A phenylalanine in a loop between helices was the most distinctive residue of this site, an aromatic ring with charged residues close by. The target was a DUF982 domain-containing protein from the Rhizobium/Agrobacterium group, and the binder was a nanobody. All structures and outcomes here were computed predictions of the interface, not measurements.

Target sequence: MSQHLWPTPIQFETSDGYAYSVNGPREALEALVSIFPDKFGSRYDEAVQACKAVLEGQAATDTTRSKFLSSLNENGLRVIDA

Starting nanobody: QVQLVESGGGLVQAGGSLRLSCAASGFTFSLNAMRWYRQAPGKEREWVAAIGKGGRNTYYADSVKGRFTISRDNAKNTVYLQMNSLKPEDTAVYYCNVVLLSQSGNADWYWGQGTQVTVSA

The predicted pose of the binder on its target:
């Protein structure tokens, strides 16, 4: 594992009923690109860029959690636990 | 290799309409959401519209809601943007976009060359 983990995971659900647990920027980026069905809005773009910057060693982990949450809200995905 | 090719831009009077197309290749089009962005001179590129992989869910920036319609044809690997009731502030280069996961687990943003839309008063 080359990435920092968030203090607590985020759990969310897609409209097809599958639930996911995300523990940090790497898993967040995988969810944003491979799991989000619609990928819209500026909060989505900010979350992708923030997670990408962490993976590239250009930013710290600490703001990615809140940006991922904002992207979930913007894209209408239900947060189960955060 | 991922390619996105926009077309359909041009000069149009305010109140007019244009239909943009984006032909996509080099990735599994039907499994990916597609997006339109625009960039006016001297401004940052901004999101305009998005369409989910099934074509059923569409989303729009507030500035274009009710005037623009995004659609897709998965058989033709093409996404469209129908722009009605055009205003001078819609003048921009329009780009289609897809975000794909790289083999390393990072994200790669793919853009077309853009198509110019100019709306005269």
């Amino acid at each position: 594992m080359s990435q920092h983990l968030w203090p607590t995971p985020i759990q969310f659900e897609t409209s097809d009923g599958y639930a996911y647990s995300v523990n940090g920027p790497r898993e967040a980026l995988e969810a944003l690109v491979s799991i989000f069905p619609d990928k819209f809005g500026s909060r989505y773009d900010e979350a992708v860029q923030a997670c990408k910057a962490v993976l590239e060693g250009q930013a710290a982990t600490d703001t990615t959690r809140s940006k991922f949450l904002s992207s979930l809200n913007e894209n209408g995905l239900r947060v189960i636990d955060a | 290799q991922v390619q996105l090719v926009e077309s359909g831009g041009g000069l149009v009077q305010a109140g007019g309409s244009l239909r943009l197309s984006c032909a996509a290749s080099g990735f599994t089009f039907s499994l990916n959401a597609m997006r339109w962005y625009r960039q006016a001179p001297g401004k940052e590129r901004e999101w305009v519209a998005a369409i989910g992989k099934g074509g059923r869910n569409t989303y729009y920036a507030d500035s274009v809601k009710g005037r623009f319609t995004i659609s897709r044809d998965n058989a033709k690997n093409t996404v469209y943007l129908q722009m009605n009731s055009l205003k001078p502030e819609d003048t921009a280069v329009y780009y289609c976009n897809v975000v794909l996961l790289s083999q390393s687990g990072n994200a790669d943003w793919y853009w077309g060359q853009g198509t110019q839309v100019t709306v005269s008063a």

Residues were numbered sequentially along each chain, with no antibody scheme. The phenylalanine, Phe40, lay in the target loop running from Pro37 to Gly41, which met the nanobody's CDR1, CDR2 and framework Trp47. On the neighbouring helices, the target's Asp45 met the binder's Arg35 and Tyr37, while CDR3 reached Leu29, Val33, Val48 and Lys52. Each mutant carried one substitution in the nanobody and was compared with the baseline, the best design up to that point.

The first mutant was L101K, in CDR3, where leucine had packed against the target's Val33. It ranked far lower, and no reliable pose emerged. A charged amine probably made a poor replacement for a hydrophobic side chain resting on valine.

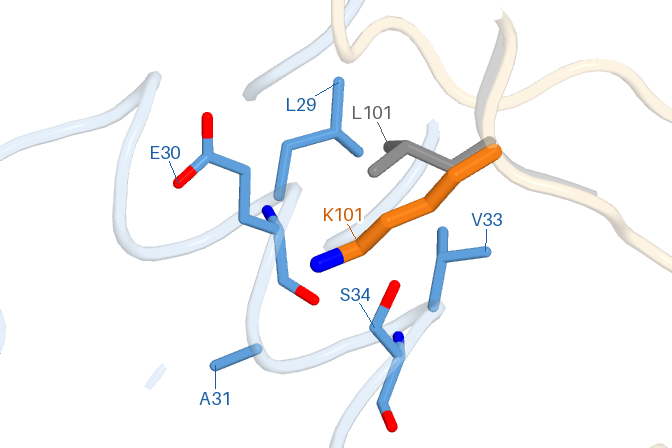
L101K laid onto the earlier pose, with the old side chain gray, the new one orange, and target residues Leu29 to Ala31, Val33 and Ser34 blue. Here and below, any dashes link polar atoms that lie close in one sampled model; the text goes by what most predictions agree on, which may be fewer bonds.

Y59G removed a CDR2 tyrosine that had hydrogen-bonded to the target's Asp38 and lain against Asp38 and Phe40. Predicted affinity increased, and this mutant became the baseline. Glycine only grazed Phe40, so direct contacts did not explain the gain. Losing the ring may have let CDR2 settle more comfortably against the target loop.

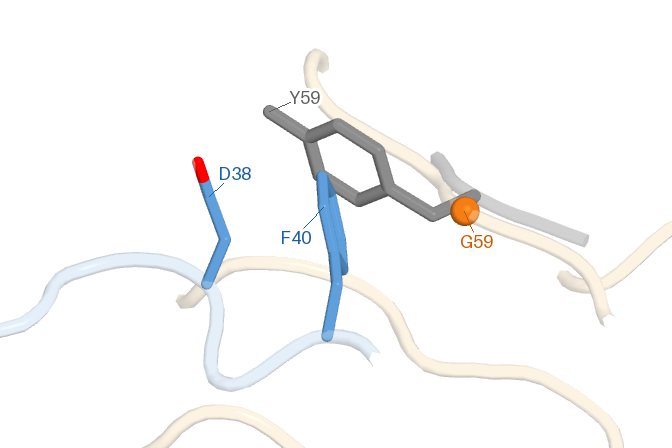
Y59G beside the target's Asp38 and Phe40.

In CDR1, R35I replaced an arginine that formed a salt bridge with the target's Asp45 and leaned on Tyr44. The mutant ranked far worse, with no dependable binding arrangement. Isoleucine had neither the reach nor the charge to pair with Asp45, which likely cost the interface an anchor.

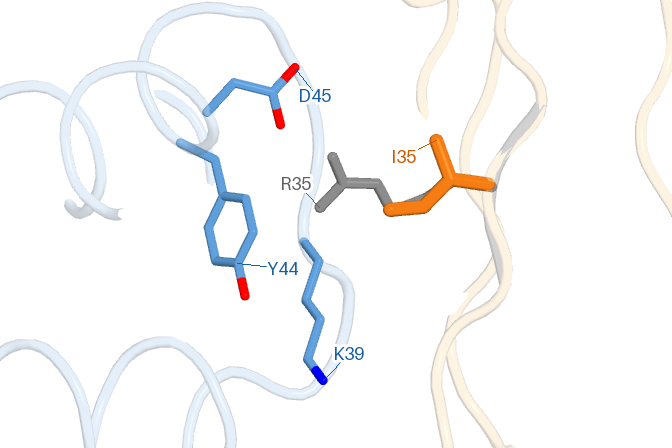
R35I laid onto the earlier pose near the target's Lys39, Tyr44 and Asp45.

T58S trimmed a methyl group from a CDR2 threonine that only brushed the target's Phe40. The modelled interaction got stronger, and the substitution was kept. Serine touched Phe40 just as lightly, but the backbone of the binder's Ser104 regained a hydrogen bond to the target's Arg26 seen in the starting design. Any benefit was presumably indirect.

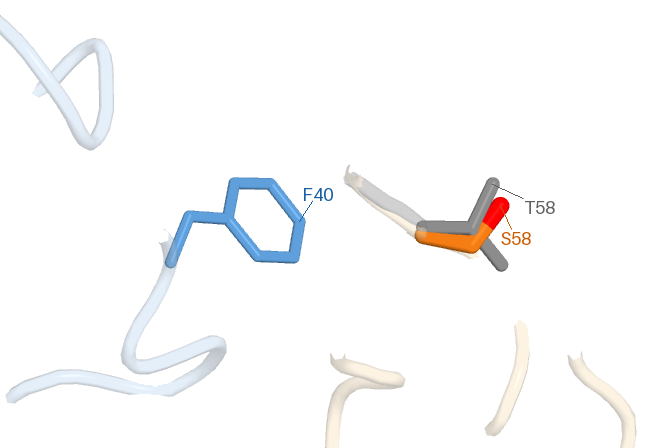
T58S next to the target's Phe40.

V99L lengthened a CDR3 valine that sat against the target's Val33. Predicted affinity decreased sharply. Leucine lay against Tyr44 and Val48 instead, and other contacts shifted: the binder's Trp47 left Phe40 for Ser42, Ala33 lost Asp38, and Arg35 lost Tyr44. The extra length seemed to have displaced the nanobody, even though the side chain remained hydrophobic.

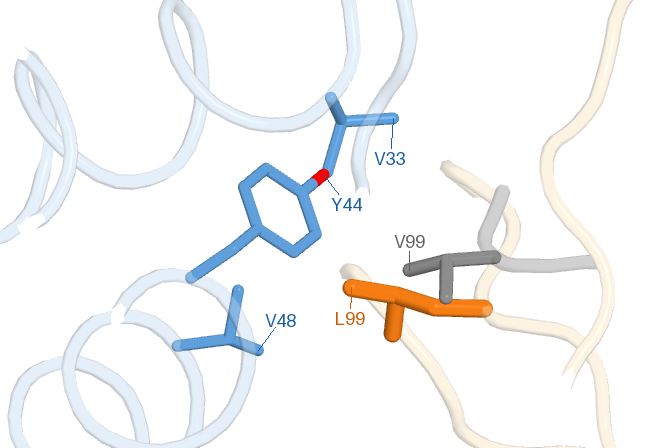
V99L among the target's Val33, Tyr44 and Val48.

Next came A50V, at a CDR2 alanine whose methyl group met the target's Phe40. This mutant ranked much lower and could not be placed on the target with confidence. The space beside the ring was probably too tight for a branched side chain.

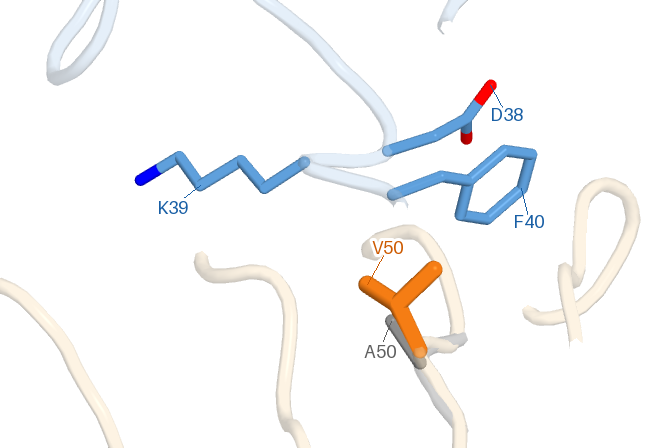
A50V laid onto the earlier pose beside the target's Asp38, Lys39 and Phe40.

W109Y exchanged one aromatic residue for another in CDR3, where tryptophan had covered the target's Asp45 and Val48. It was expected to enhance affinity and joined Y59G and T58S in the baseline. Tyrosine retained that packing and added a hydrogen bond to Asp45, while the binder's Asn106 gained a hydrogen bond to Lys52 and Ala107 packed against the same lysine. A ring tipped with a hydroxyl apparently suited a surface with a carboxylate next to a hydrophobic patch.

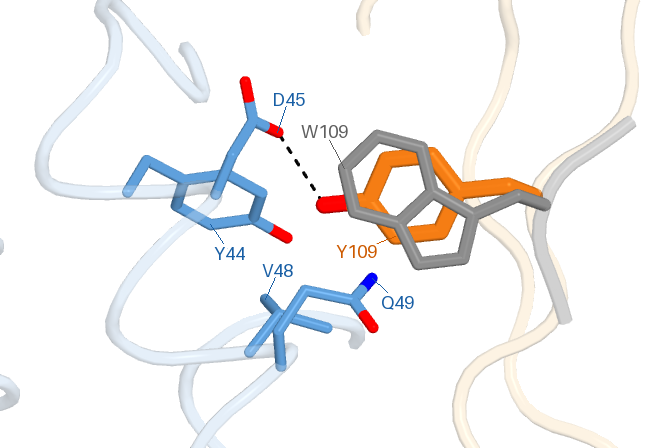
W109Y with the target's Tyr44, Asp45, Val48 and Gln49.

G59Y restored the original tyrosine in place of the glycine that skimmed the target's Phe40. The mutant ranked worse. Tyrosine recovered its contacts with Asp38 and Phe40, but the binder's Asn57 lost its hydrogen bond and packing with Asp38, and Lys53 lost a backbone hydrogen bond to Pro37. Together with Y59G, this suggested that the ring made its own contacts at the expense of its neighbours.

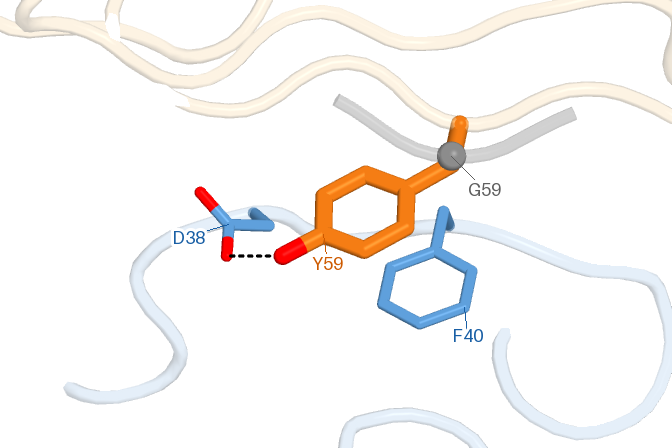
G59Y near the target's Asp38 and Phe40.

G52A added a methyl group to a CDR2 glycine in faint contact with the target's Pro37 and Asp38. The modelled interaction got weaker. Alanine packed on Asp38, but the binder's Ala33 no longer did, and backbone hydrogen bonds from Lys53 to the target's Pro37 and from Gly105 to its Arg26 disappeared. Even a methyl appeared to hinder the close approach of the backbones.

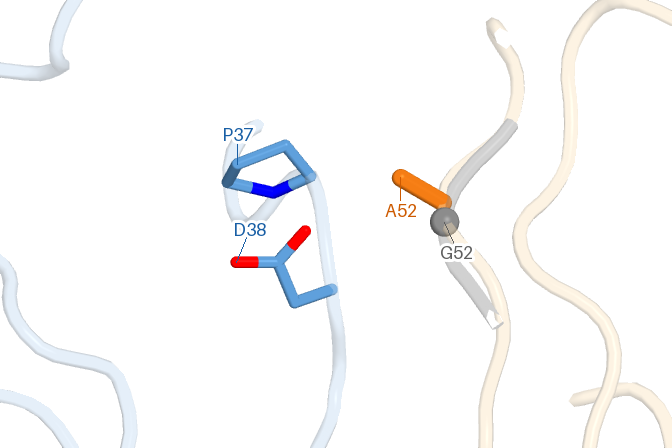
G52A by the target's Pro37 and Asp38.

A33Y placed a large ring in CDR1, where alanine had rested against the target's Asp38 and Lys39. It was expected to reduce affinity greatly. Tyrosine touched Pro37, Asp38 and Lys39, hydrogen-bonding to the Pro37 backbone and to Asp38. However, the binder's Lys53, Val99 and Gly105 lost their backbone hydrogen bonds to Pro37, Lys39 and Arg26, respectively. The ring probably acted as a wedge.

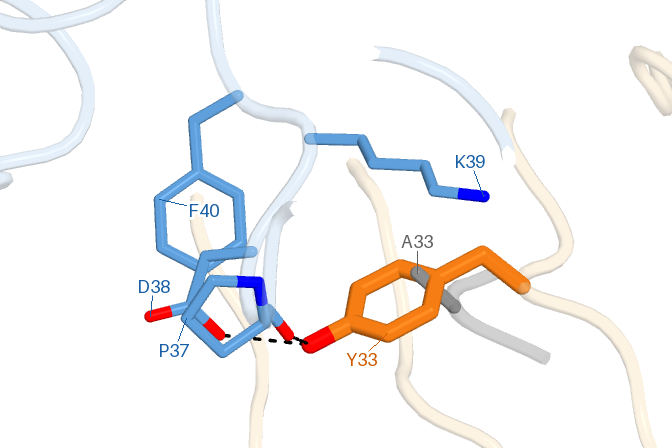
A33Y along the target loop from Pro37 to Phe40.

Y109H replaced the CDR3 tyrosine that bonded to the target's Asp45 and packed on Asp45 and Val48. The mutant ranked far lower, and its pose was uncertain. Histidine, smaller and more polar than tyrosine or tryptophan, may have been unable to cover Val48 while reaching Asp45.

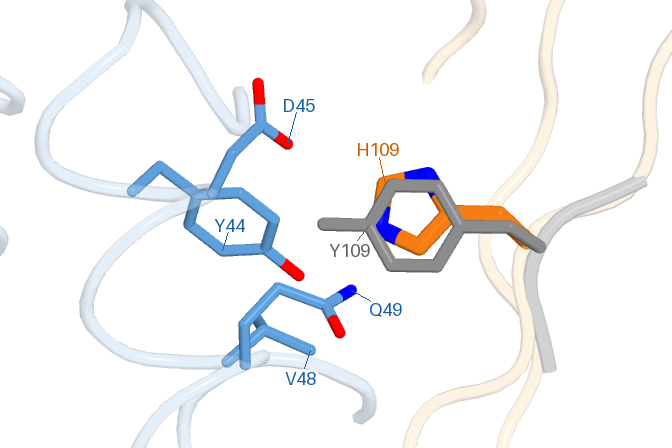
Y109H laid onto the earlier pose with the target's Tyr44, Asp45, Val48 and Gln49.

S58M put a long side chain on the CDR2 position where serine scarcely met the target's Phe40. Predicted affinity was essentially unchanged, so serine stayed. Methionine also made only glancing contact. Since both did better than threonine, branching near the backbone may have mattered more than size.

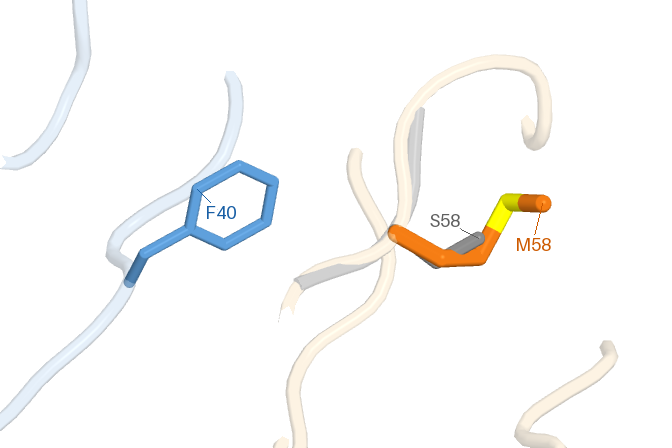
S58M alongside the target's Phe40.

N106E changed a CDR3 asparagine that hydrogen-bonded to the target's Lys52 and Glu56. It ranked about the same and was not adopted. Glutamate made no lasting contact with the target, which suggested that the asparagine's bonds contributed little, perhaps because water competed for them.

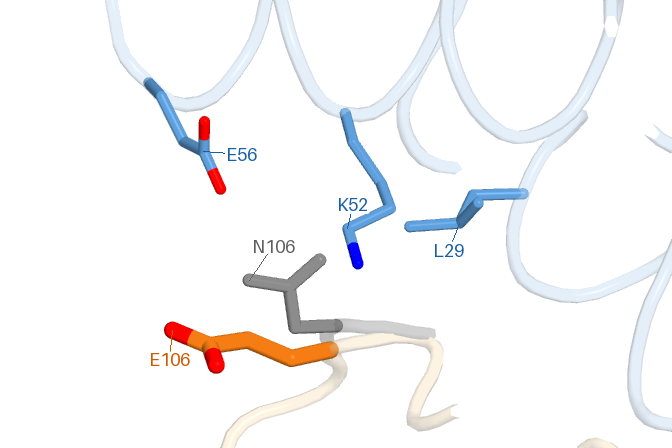
N106E near the target's Leu29, Lys52 and Glu56.

L31K introduced a charge in CDR1, at a leucine with no persistent target contact. The modelled interaction held level, and the baseline remained. Lysine likewise stayed clear of the target, which probably explained why a swap so damaging at position 101 was tolerated here.

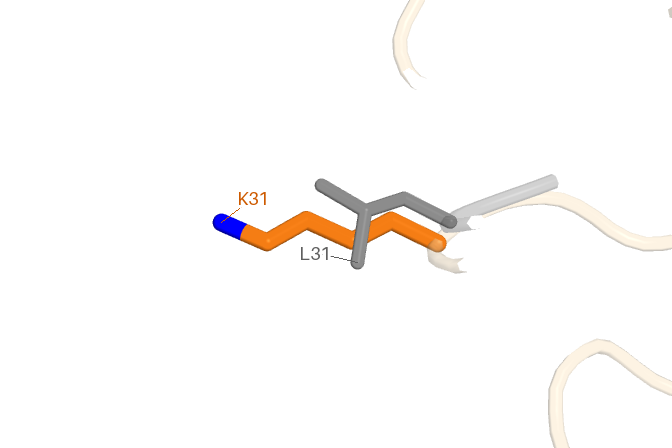
L31K, with no target residue close enough to be drawn.

Y109D substituted an acid for the CDR3 tyrosine lying over the target's Asp45 and Val48. Predicted affinity decreased steeply, and no convincing pose was found. Aspartate removed the aromatic surface and would have brought a negative charge near Asp45, both plausible causes.

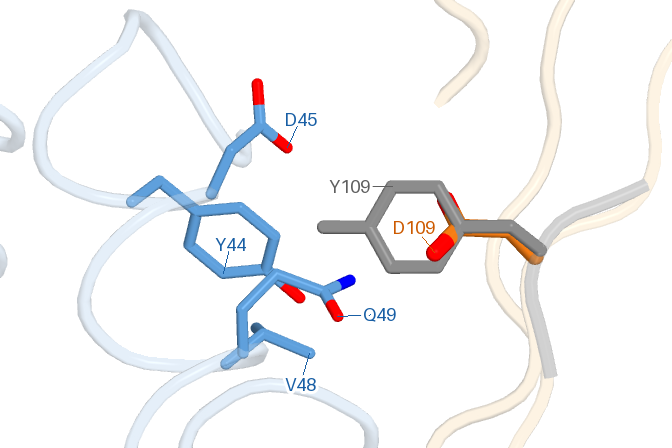
Y109D laid onto the earlier pose by the target's Tyr44, Asp45, Val48 and Gln49.

A107P altered a CDR3 alanine that packed against the target's Leu29 and Lys52 and bonded to Lys52 through its backbone. The mutant ranked lower. Proline kept Leu29 and reached Val48 but lost Lys52, and the binder's Asn106 lost its bonds to Lys52 and Glu56. Because N106E had shed those bonds without penalty, the likelier cause was proline's constraint on the loop and the loss of position 107's own hold on Lys52.

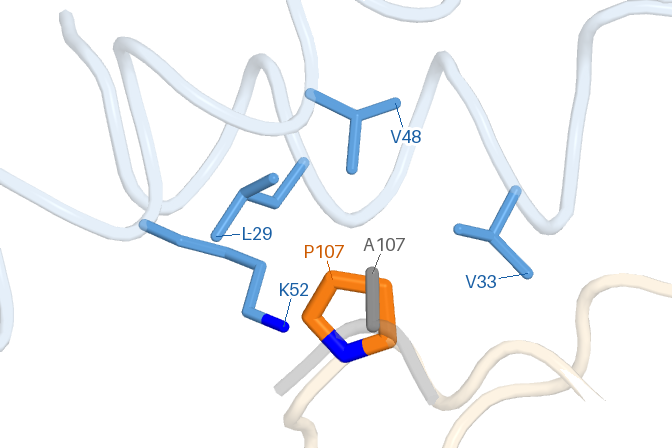
A107P among the target's Leu29, Val33, Val48 and Lys52.

The best design overall carried T58S, Y59G and W109Y. It ranked far better than the starting nanobody, and its interface was predicted with confidence.

Final nanobody: QVQLVESGGGLVQAGGSLRLSCAASGFTFSLNAMRWYRQAPGKEREWVAAIGKGGRNSGYADSVKGRFTISRDNAKNTVYLQMNSLKPEDTAVYYCNVVLLSQSGNADYYWGQGTQVTVSA

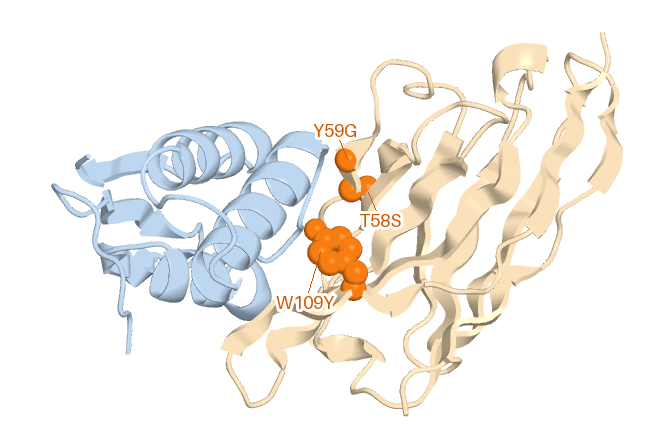
The whole final complex, with the target pale blue, the binder pale orange and the side chains that differ from the start as orange spheres.

On the target's helices, the predictions favored a binder that surrounded Asp45 with suitable partners: Arg35 for a salt bridge, framework Tyr37 for a hydrogen bond, and a large aromatic residue at 109 that also covered Val48, with tyrosine the best of those tried. The target's Val33 was best met by the hydrophobic Val99 and Leu101, and its Leu29 and Lys52 by Ala107. Lengthening position 99, charging 101, removing the arginine at 35, or placing histidine or aspartate at 109 or proline at 107 was disfavored.

Against the target loop from Pro37 to Gly41, the predictions favored small side chains: alanine at binder positions 33 and 50, and glycine at 52 and 59. These appeared to leave room for Trp47 to meet Phe40, for Asn57 to bond to Asp38, and for backbone hydrogen bonds to Pro37 and Lys39. Position 58 did better with serine or methionine than with threonine, while 31 and 106 tolerated the charged residues tried. The main thing to avoid was added bulk facing this loop, which lowered predicted affinity even when the larger side chain made new contacts of its own.